The binder, an antibody Fv, covered a patch of strands and adjoining loops on a cupin from Bacteroides. Exposed leucines lay there among glutamates, lysines and small polar side chains. All structures were computed, and whether an edit helped, hurt or preserved binding was likewise decided by calculation, not measurement.

Target: MTQKVEFFKELIYNDQHVAVKVMMETQCSKEIRILFKEGQSMREHQTDFPITVQILKGSIEFGVGAAKHLLNEGDMIALDPKTPHDLLALTQSIVRLSLSKEDSVGRVLKVIE

Starting design: VH: QVQLVQSGAEVKKPGASVKVSCKASGYIDDKGFYHWVRQAPGQGLEWIGKIFAGWDLTHFNQKFEDRATLTVDRSTSTVYMELSSLRSEDTAVYYCAKGKRSSFLYWGQGTTVTVSS VL: DIQMTQSPSSLSASVGDRVTITCRTSGNDDSSLAWYQQKPGKAPKLLIYNNDKLQDAVPSRFSGSGSGTDYTLTISSLQPEDFATYYCQHSNYTTRTFGGGTKVEIK

The predicted pose of the binder on its target:
């Protein structure tokens, strides 16, 4: 079955925390859109599964332990399991998070508190 | 409390460049943007661009993208704006400001730049 | 590439009047809007940020409202120190845009 979603439609940002929406679930992955207002962050966390993160719009400072990576529009980063990471939006940003099928959306929601 | 102190007035001829400084009290905030805004005589405010000091990441109003340069000197806690190929319509007061998220909370006193032949 | 339409460009009012100034954006309806006051010879002063949040030390007679493309600054009871020029400022992913300004003059 073919699925299509539009990541740039119905962009509803939240004042208190990043806005997280599950855009698509396939046999291989869960595709999540995260909307950041400038200065919003996701505190350090990790997962038992590999993930990829892509910047669709804006700029993110992506932390991996003590290291920091500047990710601009179009950039992507992949993390092995159990890799601590954090995100800070340098600008208003749209981020794609691709989770392994076995990973939980619930854990992502807990990070944004 | 942040204080921003700008360099003094400048008089320039058309075609020249001007470099305005903005010294921040204490240390440069590596987690924030510093902005430049100008105001021509009798006119409104016009945003020129911004720089994120932690990465020297810059963004510009498209109107100025070809002529404006923003830099940071962390050793002197100073942000600079350089505007090249000056024209008479560049005559204005130039302000630096420190952003807080999407807004401009702290402002410098302004620097008058006059471009005349 | 957002355009801002601020209205009116000027107005005359008396002390005690309720004053309303509007800004309209050309496109993005998920943006953050700020309002500034500027007196002659001085740098602008932030009044309202993030659409409706009152900046510290700004009198409560100032309020912001709106979302999407239409935004309003209201002064509930105009005071003598409020005669000034007011600007809205929109932000999006990487850029900032000011409205044209509203000069509030004594009637």
């Amino acid at each position: 079955m073919t699925q299509k979603v539009e990541f740039f439609k119905e962009l509803i940002y939240n004042d208190q925390h990043v806005a997280v929406k599950v855009m698509m679930e396939t046999q291989c992955s869960k595709e999540i859109r995260i909307l950041f207002k400038e200065g919003q962050s996701m505190r350090e966390h990790q997962t038992d599964f590999p993930i990829t993160v892509q910047i669709l719009k804006g700029s993110i400072e992506f932390g991996v332990g003590a290291a920091k990576h500047l990710l601009n529009e179009g950039d992507m980063i992949a993390l092995d399991p159990k890799t601590p990471h954090d995100l800070l939006a340098l600008t208003q940003s749209i981020v794609r998070l691709s989770l392994s099928k076995e990973d939980s959306v619930g854990r992502v929601l807990k990070v944004i508190e | 409390q942040v204080q921003l102190v700008q360099s003094g007035a400048e008089v320039k001829k058309p075609g020249a460049s001007v470099k305005v400084s903005c010294k921040a009290s204490g240390y440069i905030d590596d987690k924030g943007f510093y902005h430049w805004v100008r105001q021509a005589p009798g006119q409104g405010l016009e945003w020129i661009g911004k720089i994120f000091a932690g990465w020297d990441l810059t963004h510009f109003n498209q109107k100025f993208e070809d002529r404006a340069t923003l830099t940071v000197d962390r050793s002197t806690s100073t942000v600079y704006m350089e505007l090249s190929s000056l024209r008479s319509e560049d005559t204005a007061v130039y302000y630096c400001a420190k952003g807080k998220r999407s807004s401009f909370l702290y402002w410098g006193q302004g620097t008058t730049v006059t471009v005349s032949s | 590439d957002i355009q801002m339409t601020q209205s009116p460009s000027s107005l005359s009012a008396s002390v005690g009047d309720r004053v309303t100034i509007t800004c309209r954006t050309s496109g993005n309806d998920d943006s953050s809007l700020a309002w500034y006051q500027q007196k002659p010879g001085k740098a602008p002063k932030l009044l309202i940020y993030n659409n409706d949040k009152l900046q510290d030390a700004v009198p409560s007679r100032f309020s912001g409202s709106g979302s999407g493309t239409d935004y309003t600054l209201t002064i509930s009871s105009l005071q003598p120190e409020d005669f000034a020029t007011y600007y809205c400022q929109h932000s999006n992913y990487t850029t900032r845009t000011f409205g044209g300004g509203t000069k509030v003059e004594i009637k």

Numbering is sequential along each chain. Binder residues carry VH or VL, and all others belong to the target.

In the starting model, VH F33 and VH F52 rested against L90, while VH W55 lay across K68, H69 and L70 and hydrogen-bonded to E61. VH K50 and VL R96 formed salt bridges with E38, and VL Y93 lay against K57, Q92 and I94. Each variant was compared with its parent, the best design up to then.

## Variant 1

The model said that VL N28F, VL N50A and VL Y93A greatly weakened the interface. It could not place the variant reliably, so the new contacts were unknown. In the parent, VL N28 had no steady contact, but VL N50 hydrogen-bonded to K37 and VL Y93 to Y13. Alanine can supply neither bond nor the tyrosine's broad surface, which probably contributed. The starting design remained the parent.

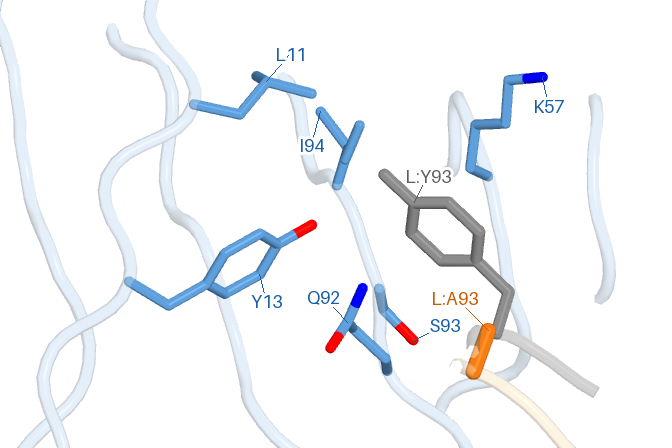
VL Y93A is shown near Y13, K57, Q92 and I94, with the old side chain gray, the new one orange and target residues blue. The close-ups each come from a single predicted structure, whose polar contacts are dashed; the text follows the consensus of the predictions, so the two can differ.

## Variant 2

VH R101K with VL D30Y made predicted binding stronger. The aspartate had only grazed L11, I12 and Y13, whereas the tyrosine settled against E10, L11 and Y13, plausibly a better match for that partly nonpolar stretch. VH 101 stayed peripheral near E38. VH F33 traded contact with E38 for T91, and the links from VL N50 to K37 and VL K53 to D15 disappeared. Neither edit was tested alone, and both were carried forward.

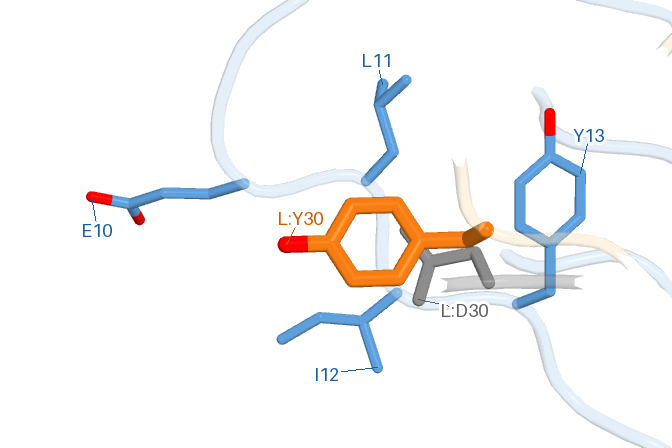
VL D30Y is shown with E10, L11, I12 and Y13.

## Variant 3

The prediction for VH H59Y, VH K101Q and VL R96Y was a large setback, and they were dropped. No dependable bound structure emerged. The two VH residues had made only slight contacts, but VL R96 had paired with E38. Replacing that positive charge with a neutral ring was the likeliest cause, though it was not isolated.

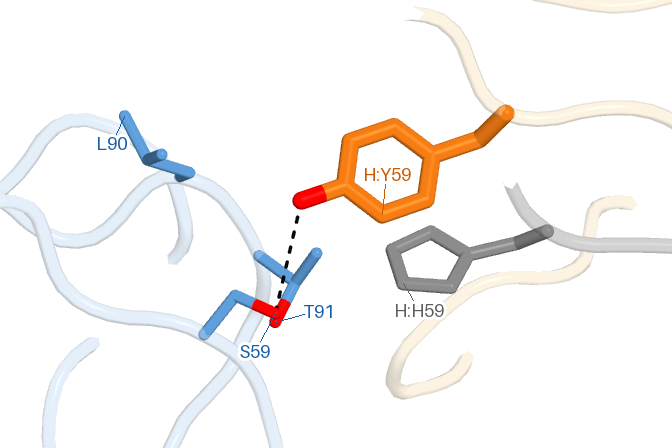
VH H59Y is shown with S59, L90 and T91.

## Variant 4

The variant with VH L57G and VL S31A was assessed next, and its predicted binding fell far below the parent's. Its placement on the target was uncertain. VH L57 had made a hydrophobic contact with L70, which glycine cannot provide, and glycine may also have loosened the loop. VL S31 had only brushed Q92. Neither edit was kept.

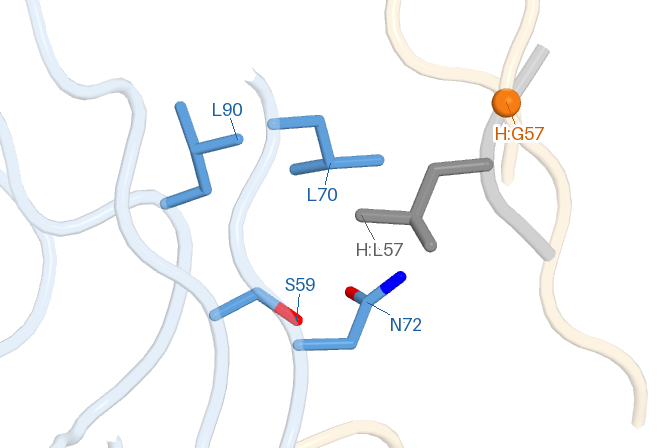
VH L57G is shown with S59, L70, N72 and L90.

## Variant 5

According to the model, VL S31F and VL Y93P sharply weakened the interface, so the parent stayed. With no trustworthy complex, the reasons could only be inferred. Proline removed the ring that had covered K57, Q92 and I94 and restricted the backbone, while phenylalanine may have been too bulky beside Q92.

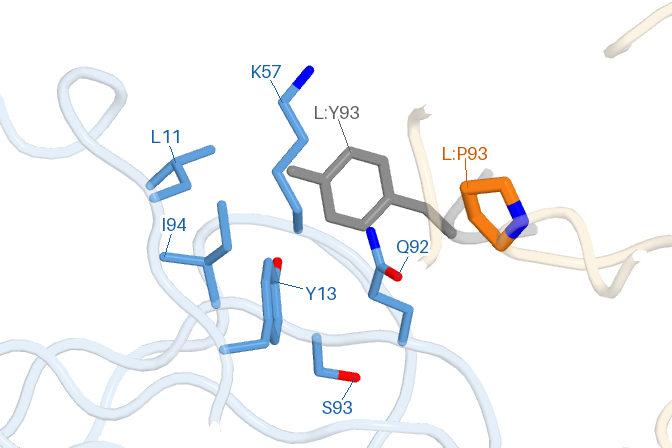
VL Y93P is shown with Y13, K57, Q92 and I94.

## Variant 6

VH A53P and VH S102E strengthened predicted binding. VH 53 had no steady target contact before or after, so any benefit from proline was presumably through loop shape. The serine had skimmed E38, and the longer glutamate pressed against it, bringing like charges together. Nearby VH K50 and VL R96 may have offset the repulsion. VL T94 also gained contact with T91. These contacts did not fully explain the gain, but both edits joined the parent.

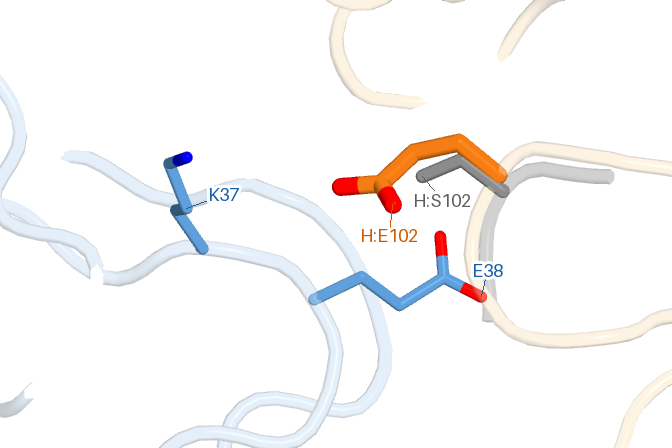
VH S102E is shown with K37 and E38.

## Variant 7

For VH F33W with VH G54R, the predicted result was a neutral change. Tryptophan kept the phenylalanine's contacts with L90 and T91, and its ring NH allowed a hydrogen bond to the L90 backbone. Arginine formed a salt bridge with E61 where glycine had made no steady contact. VL N50 regained K37, but VL T94 lost T91. The added bonds brought no net benefit, and the parent was retained.

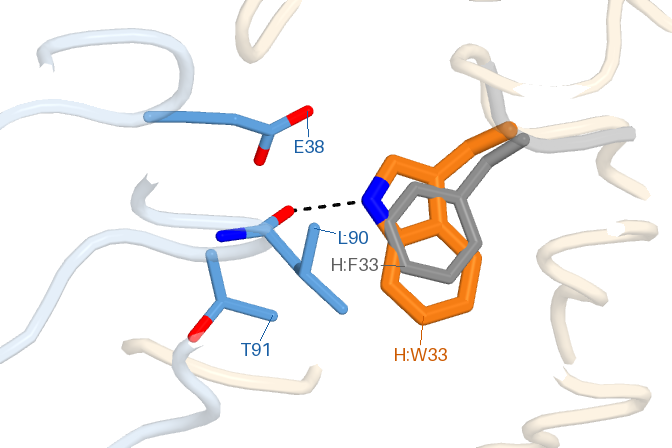
VH F33W is shown with E38, L90 and T91.

## Variant 8

Here the variant carried VH F33W, VH W55Y and VL N92L, and its computed binding was on par with the parent's. VH W33 again bonded to the L90 backbone. Tyrosine at VH 55 kept E61 and L70 and reached L90, but gave up K68 and H69. VL 92 remained at the fringe of Q92. Gains and losses may have cancelled, and nothing was carried forward.

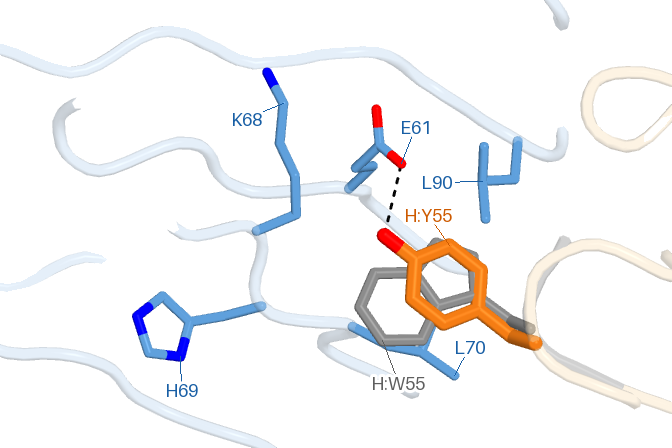
VH W55Y is shown with E61, K68, H69, L70 and L90.

## Variant 9

The model said that VH F33W, VH F52Y and VL N92L strengthened the interface. VH W33 made its backbone bond, VH Y52 lay against L90 as phenylalanine had, and VL L92 still only grazed Q92. VL N50 recovered its bond to K37. The difference from variant 8 pointed to VH Y52, to keeping VH W55, or to both, although the new hydroxyl had no evident target partner. This became the parent.

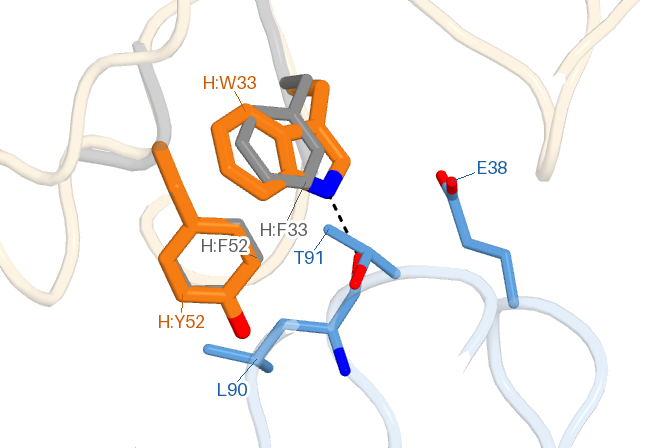
VH F33W and VH F52Y are shown with E38, L90 and T91.

## Variant 10

VH D29F with VH W55Y made predicted binding weaker, and both were discarded. VH 29 had no steady target contact in either form. Tyrosine at VH 55 again reached L90 at the expense of K68 and H69, and this time VH L57 also lost L70. Together with variant 8, this suggested that the smaller ring offered no advantage over tryptophan.

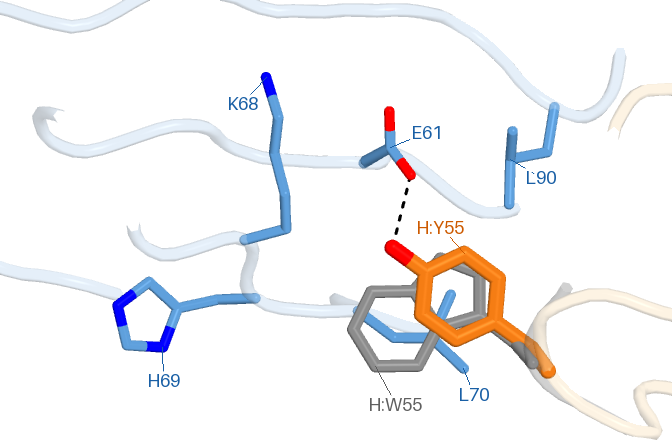
VH W55Y is shown with E61, K68, H69, L70 and L90.

## Variant 11

Taken together, VH Y52D, VH K101F and VL R96K were a large predicted setback. Lysine preserved the salt bridge to E38, and phenylalanine made firmer contact with G39. Aspartate, however, scarcely reached L90, and VL T94 lost T91. Putting a short, charged side chain in place of a ring beside leucine was the most plausible cause. The parent was unchanged.

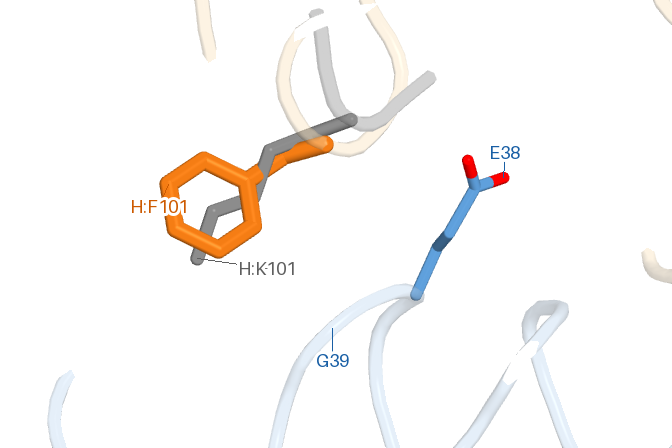
VH K101F is shown with E38 and G39.

## Variant 12

The next variant combined VH G54R and VL T94D, and its modelled binding was weaker than the parent's. Arginine again bridged to E61, while aspartate lost most of the threonine's contact with T91. Both variants with VH R54 thus loosened that contact and failed to improve, so the salt bridge seemed to buy little. Neither edit was kept.

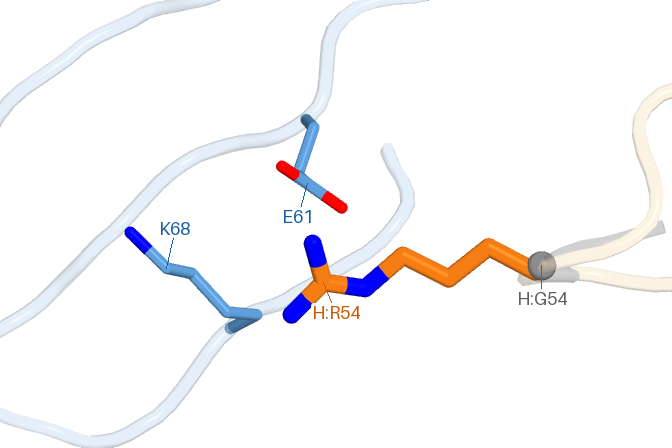
VH G54R is shown with E61 and K68.

## Variant 13

In the model, VH H59F and VL L92Y left the interface about as strong as before. Phenylalanine, like histidine, only skirted S59 and T91. Tyrosine brushed K57 as well as Q92, and VL N50 lost its bond to K37. Both positions appeared too peripheral for these rings to matter, and the parent stood.

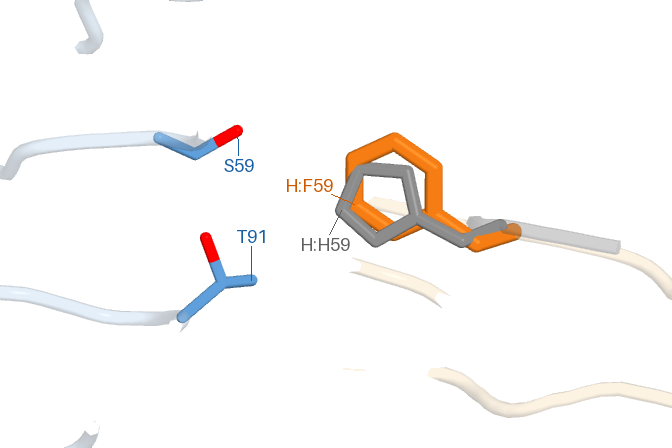
VH H59F is shown with S59 and T91.

## Variant 14

VH W55H and VL Y93A made predicted binding much weaker and were not retained. Histidine still hydrogen-bonded to E61 but otherwise lay only against L70. Alanine kept some contact with Q92 while losing K57, I94 and a backbone hydrogen bond to Q92. VH L57 and VL T94 also lost their partners. The lost aromatic surface probably mattered more than the surviving bond.

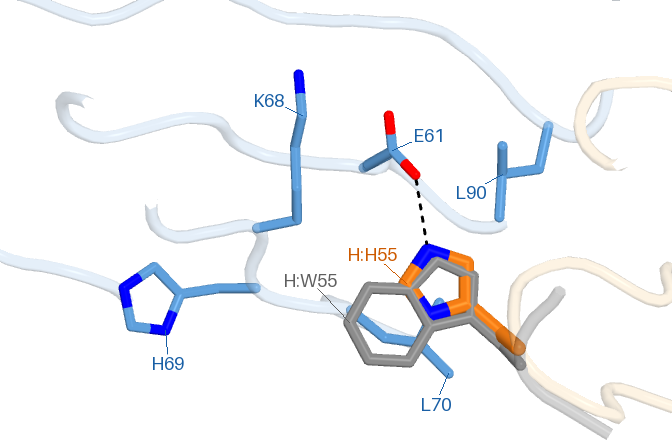
VH W55H is shown with E61, K68, H69, L70 and L90.

## Variant 15

The computed verdict on VH L57I, VL D29L and VL Y93R was a large setback. Isoleucine maintained contact with L70, but leucine at VL 29 lost the aspartate's contact with L11. Arginine only grazed E38, K57 and Q92, perhaps because a flexible cation was a poor substitute for a ring beside K57. Elsewhere, VH K31 reached L88 but neared K68, and VL D52 neared D15, both like-charge pairings, while VH E102 no longer had its charge close to E38. The edits were dropped.

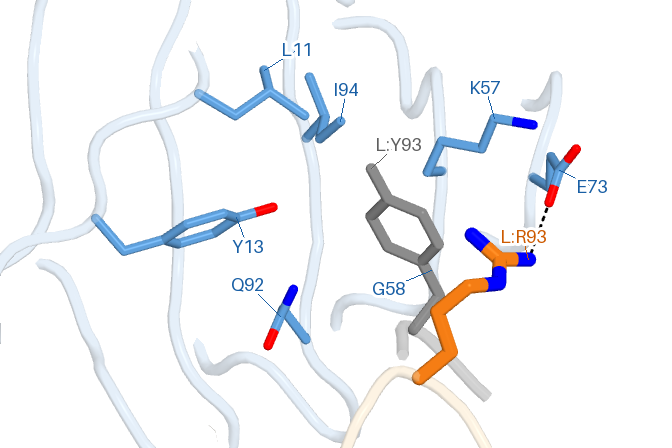
VL Y93R is shown with K57, Q92 and I94.

## The final design

Variant 9 was the best overall, with a confidently modelled interface and far stronger predicted binding than the start. It carried VH F33W, F52Y, A53P, R101K and S102E, plus VL D30Y and N92L.

Final design: VH: QVQLVQSGAEVKKPGASVKVSCKASGYIDDKGWYHWVRQAPGQGLEWIGKIYPGWDLTHFNQKFEDRATLTVDRSTSTVYMELSSLRSEDTAVYYCAKGKKESFLYWGQGTTVTVSS VL: DIQMTQSPSSLSASVGDRVTITCRTSGNDYSSLAWYQQKPGKAPKLLIYNNDKLQDAVPSRFSGSGSGTDYTLTISSLQPEDFATYYCQHSLYTTRTFGGGTKVEIK

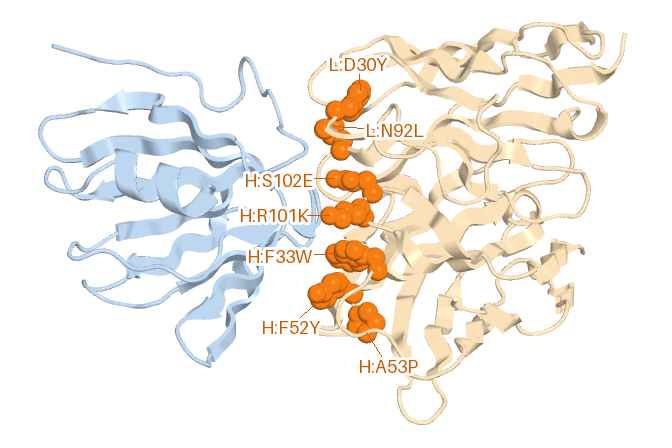
The final complex is shown with the target pale blue, the binder pale orange and side chains that differ from the start as orange spheres.

The predictions favored aromatic rings at VH 33 and VH 52 around L90, with tryptophan at VH 33 also bonding to the backbone. They favored tryptophan at VH 55 across E61 and K68 to L70, supported by a hydrophobic side chain at VH 57. Tyrosine at VL 93 suited K57, Q92 and I94, and every variant that replaced it fared far worse. The best model also kept a positive charge at VL 96 for E38, threonine at VL 94 against T91, and small polar residues at VL 31 and VL 50 bonding to K37. VH E102 bonded to the E38 backbone despite the like charges.

Because edits came in groups, these preferences remained inferences. The predictions argued against shrinking the central rings, placing charged residues at VH 52 or VL 93, or giving up close packing for an extra salt bridge.